The target is large ribosomal subunit protein bL9 from Acidithiobacillus ferrooxidans.

Target sequence: MKVILLERINKLGRLGDVVEVRPGYGRNFLVPQGKAVVANQRNLEDFAARKAALEQVEAERLLAAQQRAAALADAMVTIALQAGEDGRLFGSVGLHDISAALAALGHEVAHSEIRLAGGPIKRIGEFPVRVHLHPEVELDVMVFVERA

Starting minibinder sequence: GNYYKSDPISYYLPNGDRVVVDIYFYRGRKEVIKIIYDRYGRVIYRRIVIYRYDRRRKEPDIIYRYEERFQ

Modelled complex:
């Protein structure tokens, strides 16, 4: 029997592939679990509409990420911690500190969206910090770390 | 010191306008340039802001602002 895949299935294919499967596997596993539908004319037409909707959602996600990045362009983050005379912090500035500081400025950025390639910041200074909002959308936000 | 440019943010709005945002970092300062083009490539908006970190007040300050909307 032929089925349209509604998700990626290892060794079978990708979302939207029309594949031949053993009838028992299709009827007793793939279709009942919502992993595929029978590849008849009605379901092929219904899938084409669903594919267009999924592509629309991805385009909207990209645009939303680009708009978030444009808003972040004006962000200047300031974090104050105890530091020694040599400029070393007694603690450090991590992902959660930067996320919280951005939220205080009105920017909702999860710590999972923040990249600190060298690990936590351990000195006073000016640090460009990479924010990853989407696979195709990244920018730097300036973080000022100062003595409290 | 040295300045550093973030990759530009560029995208199209649903009406066909294009937004471009450029960000430049240099010692204690940040320059943000936003330009909007219409669907024919004409500049319809330009904004330039230079931020400086005021170490005495411990907060950002705007030391330059230009904003113009074109017809």

All structures here are computer models, and every effect on binding is predicted from them rather than measured.

## Round 1

What do the binder replacements F25W, R27H and K30Y do? Predicted affinity decreases, so the starting design remains the baseline. In strand 3, Y30 keeps lysine's hydrogen bond to the target backbone at A73 but loses the one at A75. In strand 2, the larger W25 trades target D140 for E126 and F144. The loop carrying H27 loses its hold on target E126, including binder G28's hydrogen bond. Any of these changes could contribute.

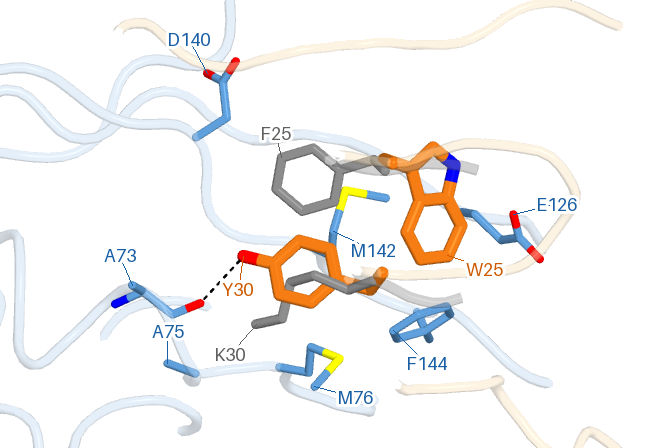
K30Y and F25W, with old side chains gray and new ones orange, near target residues including A73, A75, E126 and M142 in blue. Dashes in these pictures mark polar contacts in a single prediction; the description keeps to bonds found in a majority of the models.

## Round 2

How does the binder fare with S6H and S10Y in strand 1, plus K30R? The set is predicted to diminish binding sharply and is dropped. Originally, S6 hydrogen-bonds to target D140, S10 to target Q66, and K30 to target A73 and A75. The variant cannot be placed reliably, so its contacts are unknown.

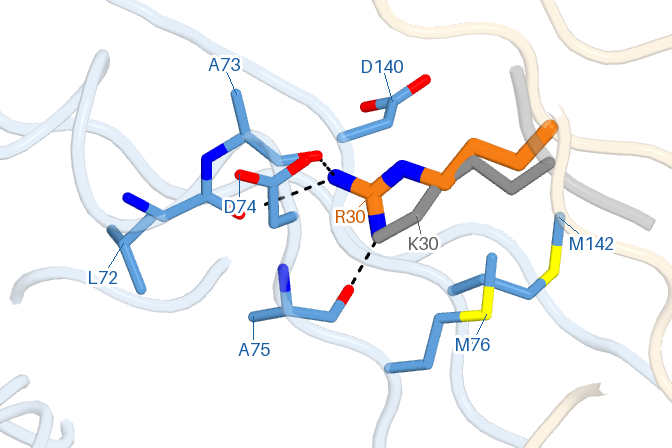
K30R near target A73, D74, A75 and M76.

## Round 3

What follows from Y11F and P60I? Predicted affinity increases, and both enter the baseline. In strand 1, F11 lies against the same target helix residues as tyrosine: L63, Q66, Q67 and A70. Shedding the hydroxyl may suit this partly nonpolar surface. In strand 5, I60 keeps target M76 and also reaches T78. Neither replacement can claim the credit alone.

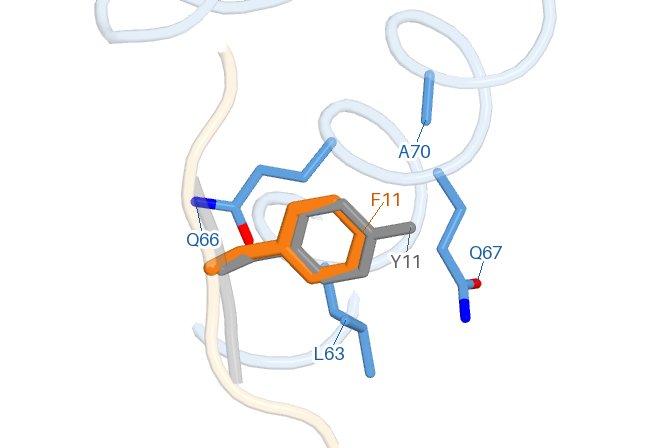
Y11F against target L63, Q66, Q67 and A70.

## Round 4

Do D7E and K58G make a difference? They are predicted to be harmless but bring no gain, so the baseline stays. Neither acid at binder position 7 steadily contacts the target. In strand 5, glycine removes K58's hydrogen bond to the backbone of target R147, which therefore looks dispensable.

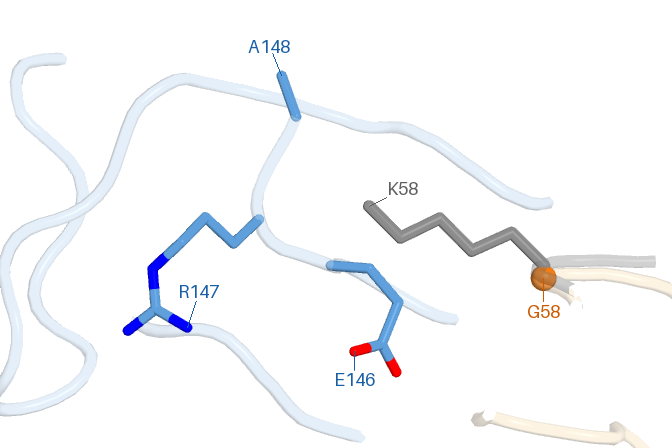
K58G beside target E146, R147 and A148.

## Round 5

What if D7E comes with R27P and Y51F? This combination is predicted to stabilize the complex and becomes the baseline. In strand 4, F51 gives up tyrosine's hydrogen bond to target D74 but still rests against D74 and M76, while binder K30 gains a bond to that aspartate's backbone. E7 makes no lasting contact, and P27, like arginine, only grazes target E126. Proline may stiffen the loop, though the contributions cannot be separated.

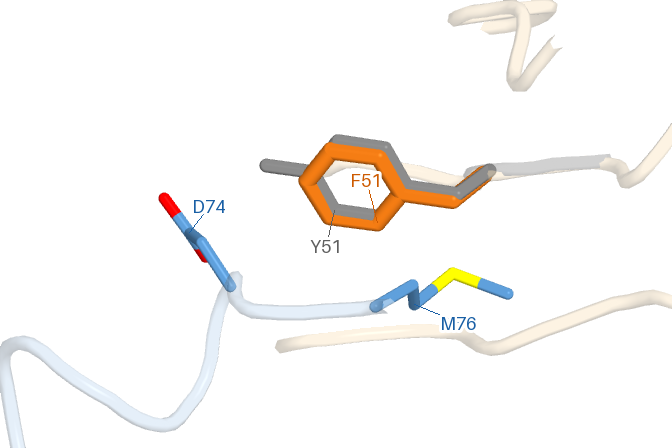
Y51F beside target D74 and M76.

## Round 6

Where do L13E, R55M and I60V lead? Together they are predicted to be harmful, and none is kept. In strand 1, E13 gains a hydrogen bond to target Q67. However, neutral M55 loses the loop's salt bridges to target E126 and E146, and the shorter V60 no longer reaches target T78. These losses plausibly outweigh the gains.

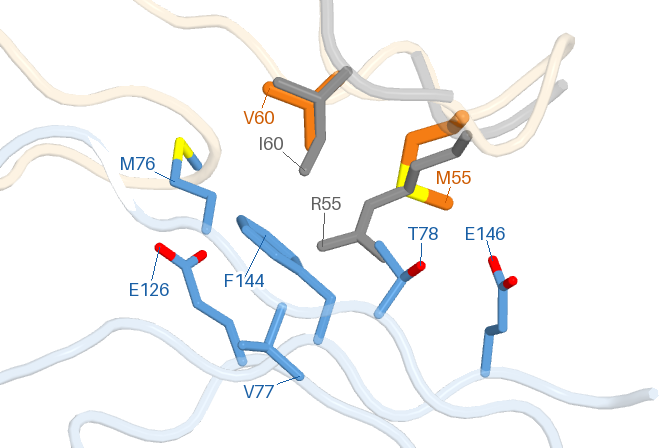
I60V and R55M with target M76, T78, E126 and E146.

## Round 7

What does K58G do alone? Predicted affinity holds about level, and the baseline stands. The bond to target R147 disappears again, while target E146 loses its salt bridge with binder R55 and gains a hydrogen bond from binder Y53. The lysine appears to add little overall.

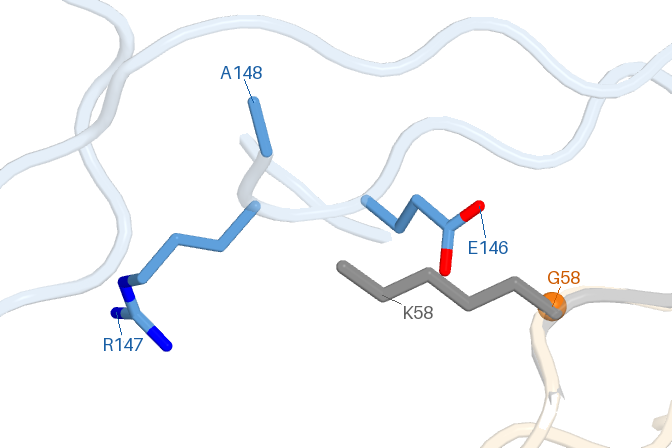
K58G near target E146, R147 and A148.

## Round 8

How does F11H affect the complex? It is predicted to destabilize it severely, so phenylalanine stays. Histidine still meets target L63, Q66 and Q67 but misses A70, and binder P14 parts from target L63. A smaller, more polar ring probably covers this helix poorly, despite new contacts from binder I9 and S10.

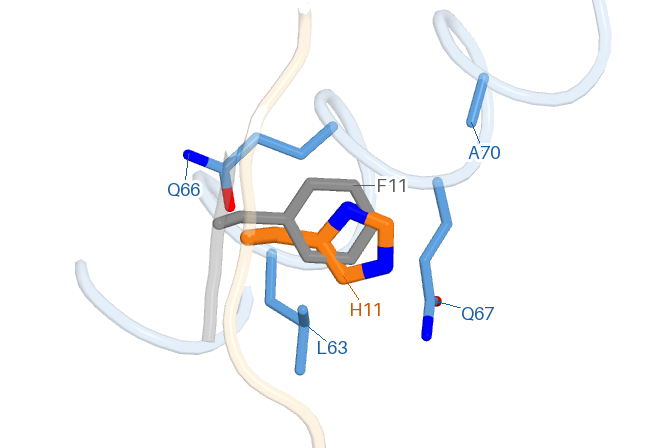
F11H with target L63, Q66, Q67 and A70.

## Round 9

Does Y26Q in strand 2 matter? Predicted binding is essentially unchanged, and the replacement is not adopted. Both side chains only brush target E126, suggesting that the interface has little use for a ring here.

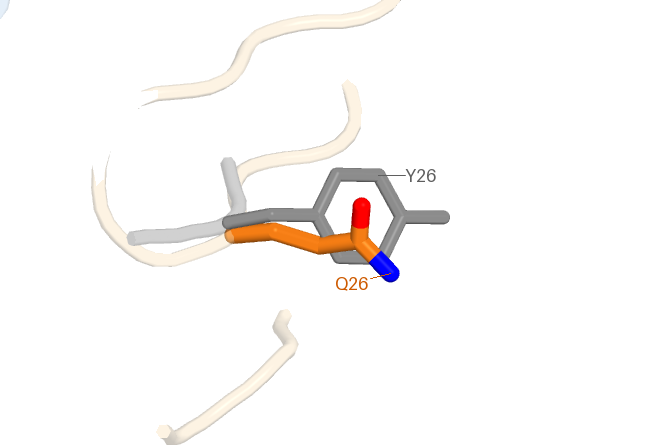
Y26Q, with no target residue close enough to draw.

## Round 10

What comes of L13M? It is predicted to be harmless, without improving on the baseline, which keeps leucine. Leucine skims target Q67, and methionine skims both L63 and Q67. Exchanging similar nonpolar side chains at the rim seems to count for little.

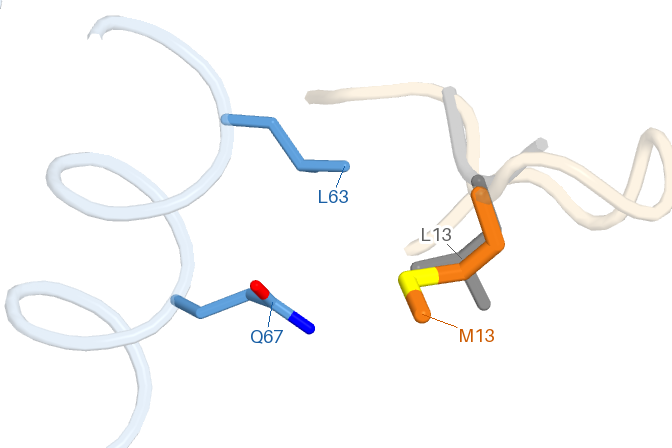
L13M near target L63 and Q67.

## Round 11

What happens when F11H joins F51V and K58M? Predicted affinity decreases steeply, and the set is discarded. The binder sits differently: H11 leaves the target helix, V51 exchanges target D74 and M76 for a faint touch on M142, and M58 moves to target R130, L139 and D140. Since F11H alone is already very costly, the other replacements' share is unclear.

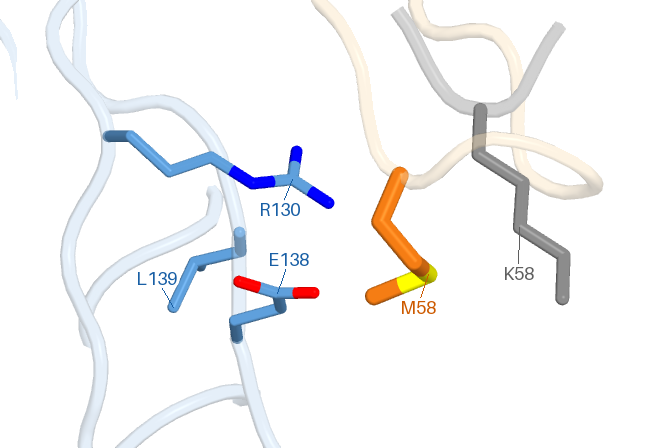
K58M near target R130, E138 and L139, with the old binder laid onto the new pose.

## Round 12

How does F11A compare with the baseline? It is predicted to diminish binding greatly and is not kept. Of the target patch that phenylalanine covers, alanine reaches only Q66, and binder P14 again loses target L63. Together with F11H, this suggests that the position needs both size and nonpolar character.

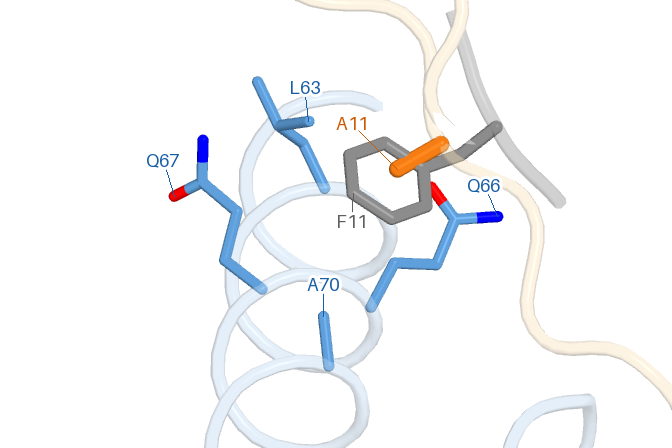
F11A with target L63, Q66, Q67 and A70.

## Round 13

What is the effect of P8T in strand 1? It is predicted to boost binding and joins the baseline. Neither residue steadily touches the target, so the effect seems indirect. Binder Y4 switches its hydrogen bond from target D140 to E126, and binder K5 gains a salt bridge to target D140, though it also nears the like-charged R130. Threonine suits strands better than proline does and may let this one settle.

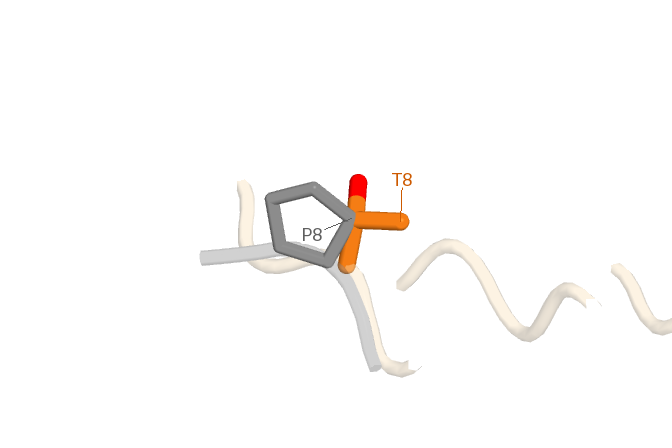
P8T, with no target residue near enough to show.

## Round 14

How do V21P and P27L play out? They are predicted to be very harmful, and the baseline is retained. Beforehand, V21 in strand 2 contacts target A70 and P27 grazes target E126; afterward, no dependable arrangement emerges. Proline lacks a backbone NH and may disrupt the sheet, although P27L could also contribute.

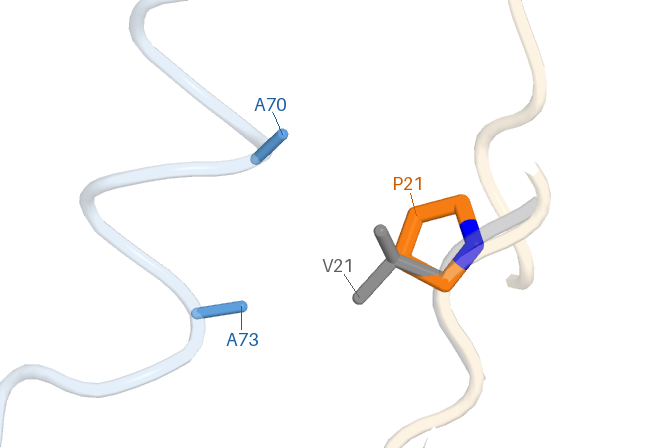
V21P near target A70 and A73, with the variant laid onto the earlier pose.

## Round 15

What do F11T, P27Y and R55V bring? Predicted affinity decreases, so all are left behind. The small T11 retains target Q66 and Q67 but loses the nonpolar L63 and A70, and V55 cannot form arginine's salt bridge to target E146. Y27 remains at the fringe of target E126. Lost helix coverage and charge pairing are both plausible causes.

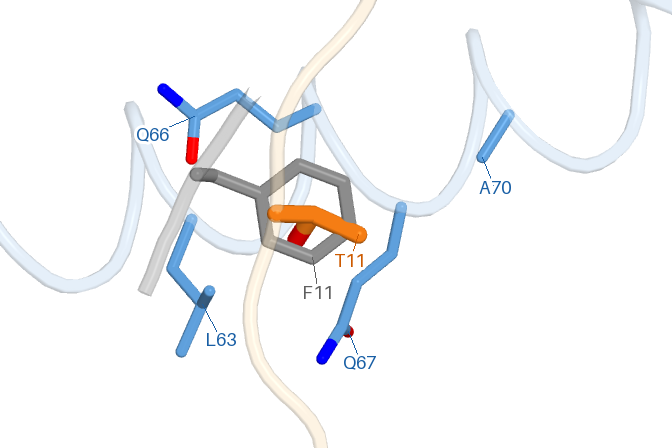
F11T with target L63, Q66, Q67 and A70.

## Round 16

What does the charge reversal K30D do? It is predicted to destabilize the complex greatly, so lysine stays. K30 donates hydrogen bonds to the target backbone at A73 and A75 and lies along M76. The variant has no trustworthy placement, but a short, negative side chain would presumably be a poor partner for those carbonyl oxygens.

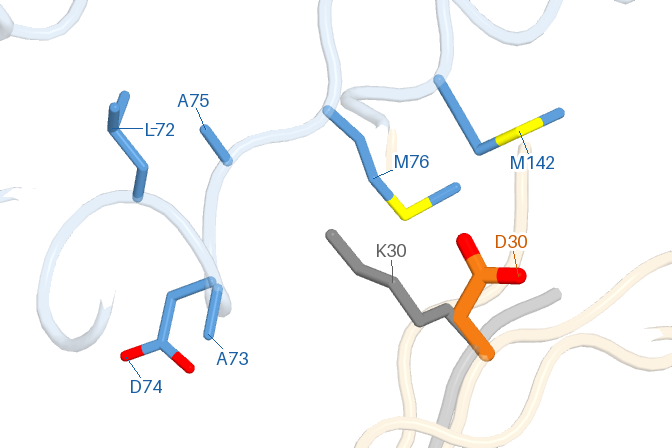
K30D near target A73, D74, A75 and M76, with the variant laid onto the earlier pose.

## Round 17

How does the complex respond to G28H and V32Y? Predicted affinity decreases dramatically, and neither is adopted. In the baseline, G28's backbone bonds to target E126, and V32 in strand 3 sits against target A73. The variant's position is uncertain. Histidine may strain a loop shaped by glycine, or tyrosine may crowd the target helix.

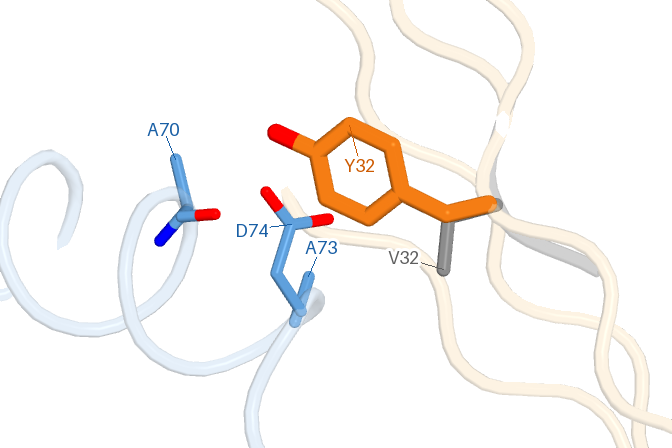
V32Y near target A70, A73 and D74, with the variant laid onto the earlier pose.

## Round 18

What results from S10P and I60P? Predicted binding stays much the same, so the baseline holds. P10's backbone bonds to target Q66, which serine only brushes, while P60 keeps target M76 but loses T78. Either the effects offset each other, or isoleucine at binder position 60 matters little.

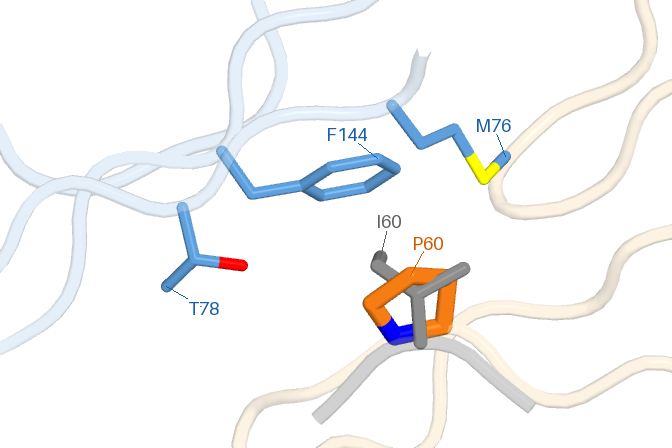
I60P with target M76, T78 and F144.

## Round 19

What about F11L, V32K and R47Y? The combination is predicted to diminish binding drastically and is set aside. No reliable model shows the new contacts. Leucine may cover less of the target helix than phenylalanine, lysine puts a charge where valine meets target A73, and tyrosine cannot keep strand 4's salt bridge to target D74. Their separate costs are unknown.

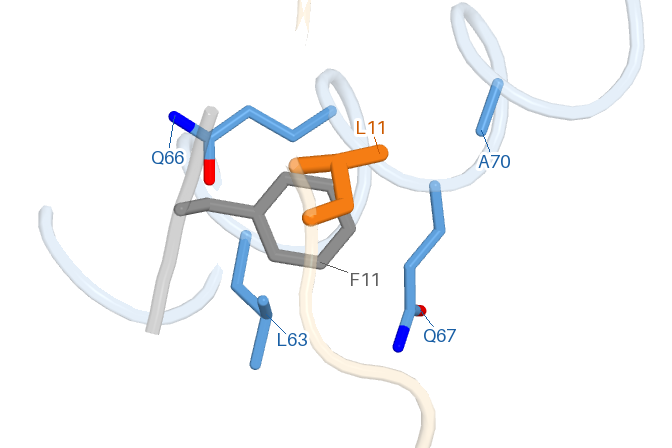
F11L with target L63, Q66, Q67 and A70.

## The resulting design

The best design is the baseline from round 13, carrying D7E, P8T, Y11F, R27P, Y51F and P60I. Its predicted binding is far better than the starting design's, and its interface is modelled with confidence.

Final sequence: GNYYKSETISFYLPNGDRVVVDIYFYPGRKEVIKIIYDRYGRVIYRRIVIFRYDRRRKEIDIIYRYEERFQ

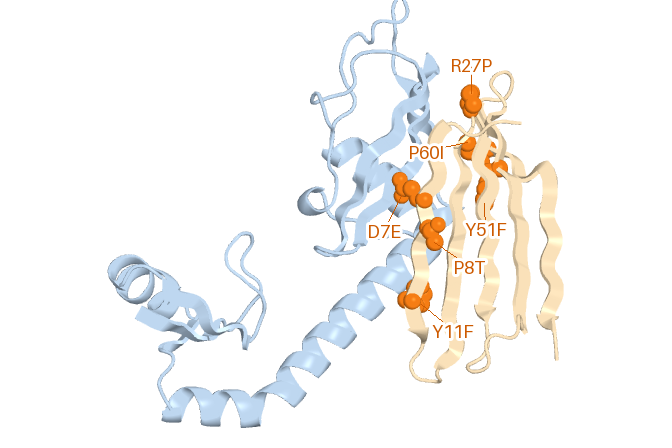
The whole final complex, with the target pale blue, the binder pale orange and side chains that differ from the start as orange spheres.

## What this target wants

The predictions most clearly favor a large nonpolar ring at binder position 11, covering target L63, Q66, Q67 and A70, and a lysine at binder position 30, reaching the target backbone at A73 and A75. Single replacements support both choices.

Other preferences are less certain because they come from combined replacements. The models favor compact nonpolar V21 and V32 against target A70 and A73, with F25 over target M142 and F51 over target M76. They also favor positive R47 and R55 opposite target D74 and E146, and glycine at binder position 28. Threonine at binder position 8 is predicted to help without direct contact, whereas binder positions 13, 26 and 58 tolerate the single replacements tried.

The predictions argue against a small or polar residue at binder position 11 and an acid at 30. More tentatively, they disfavor bulk or charge at 32, proline at 21, and removing the arginines that pair with the target's acids.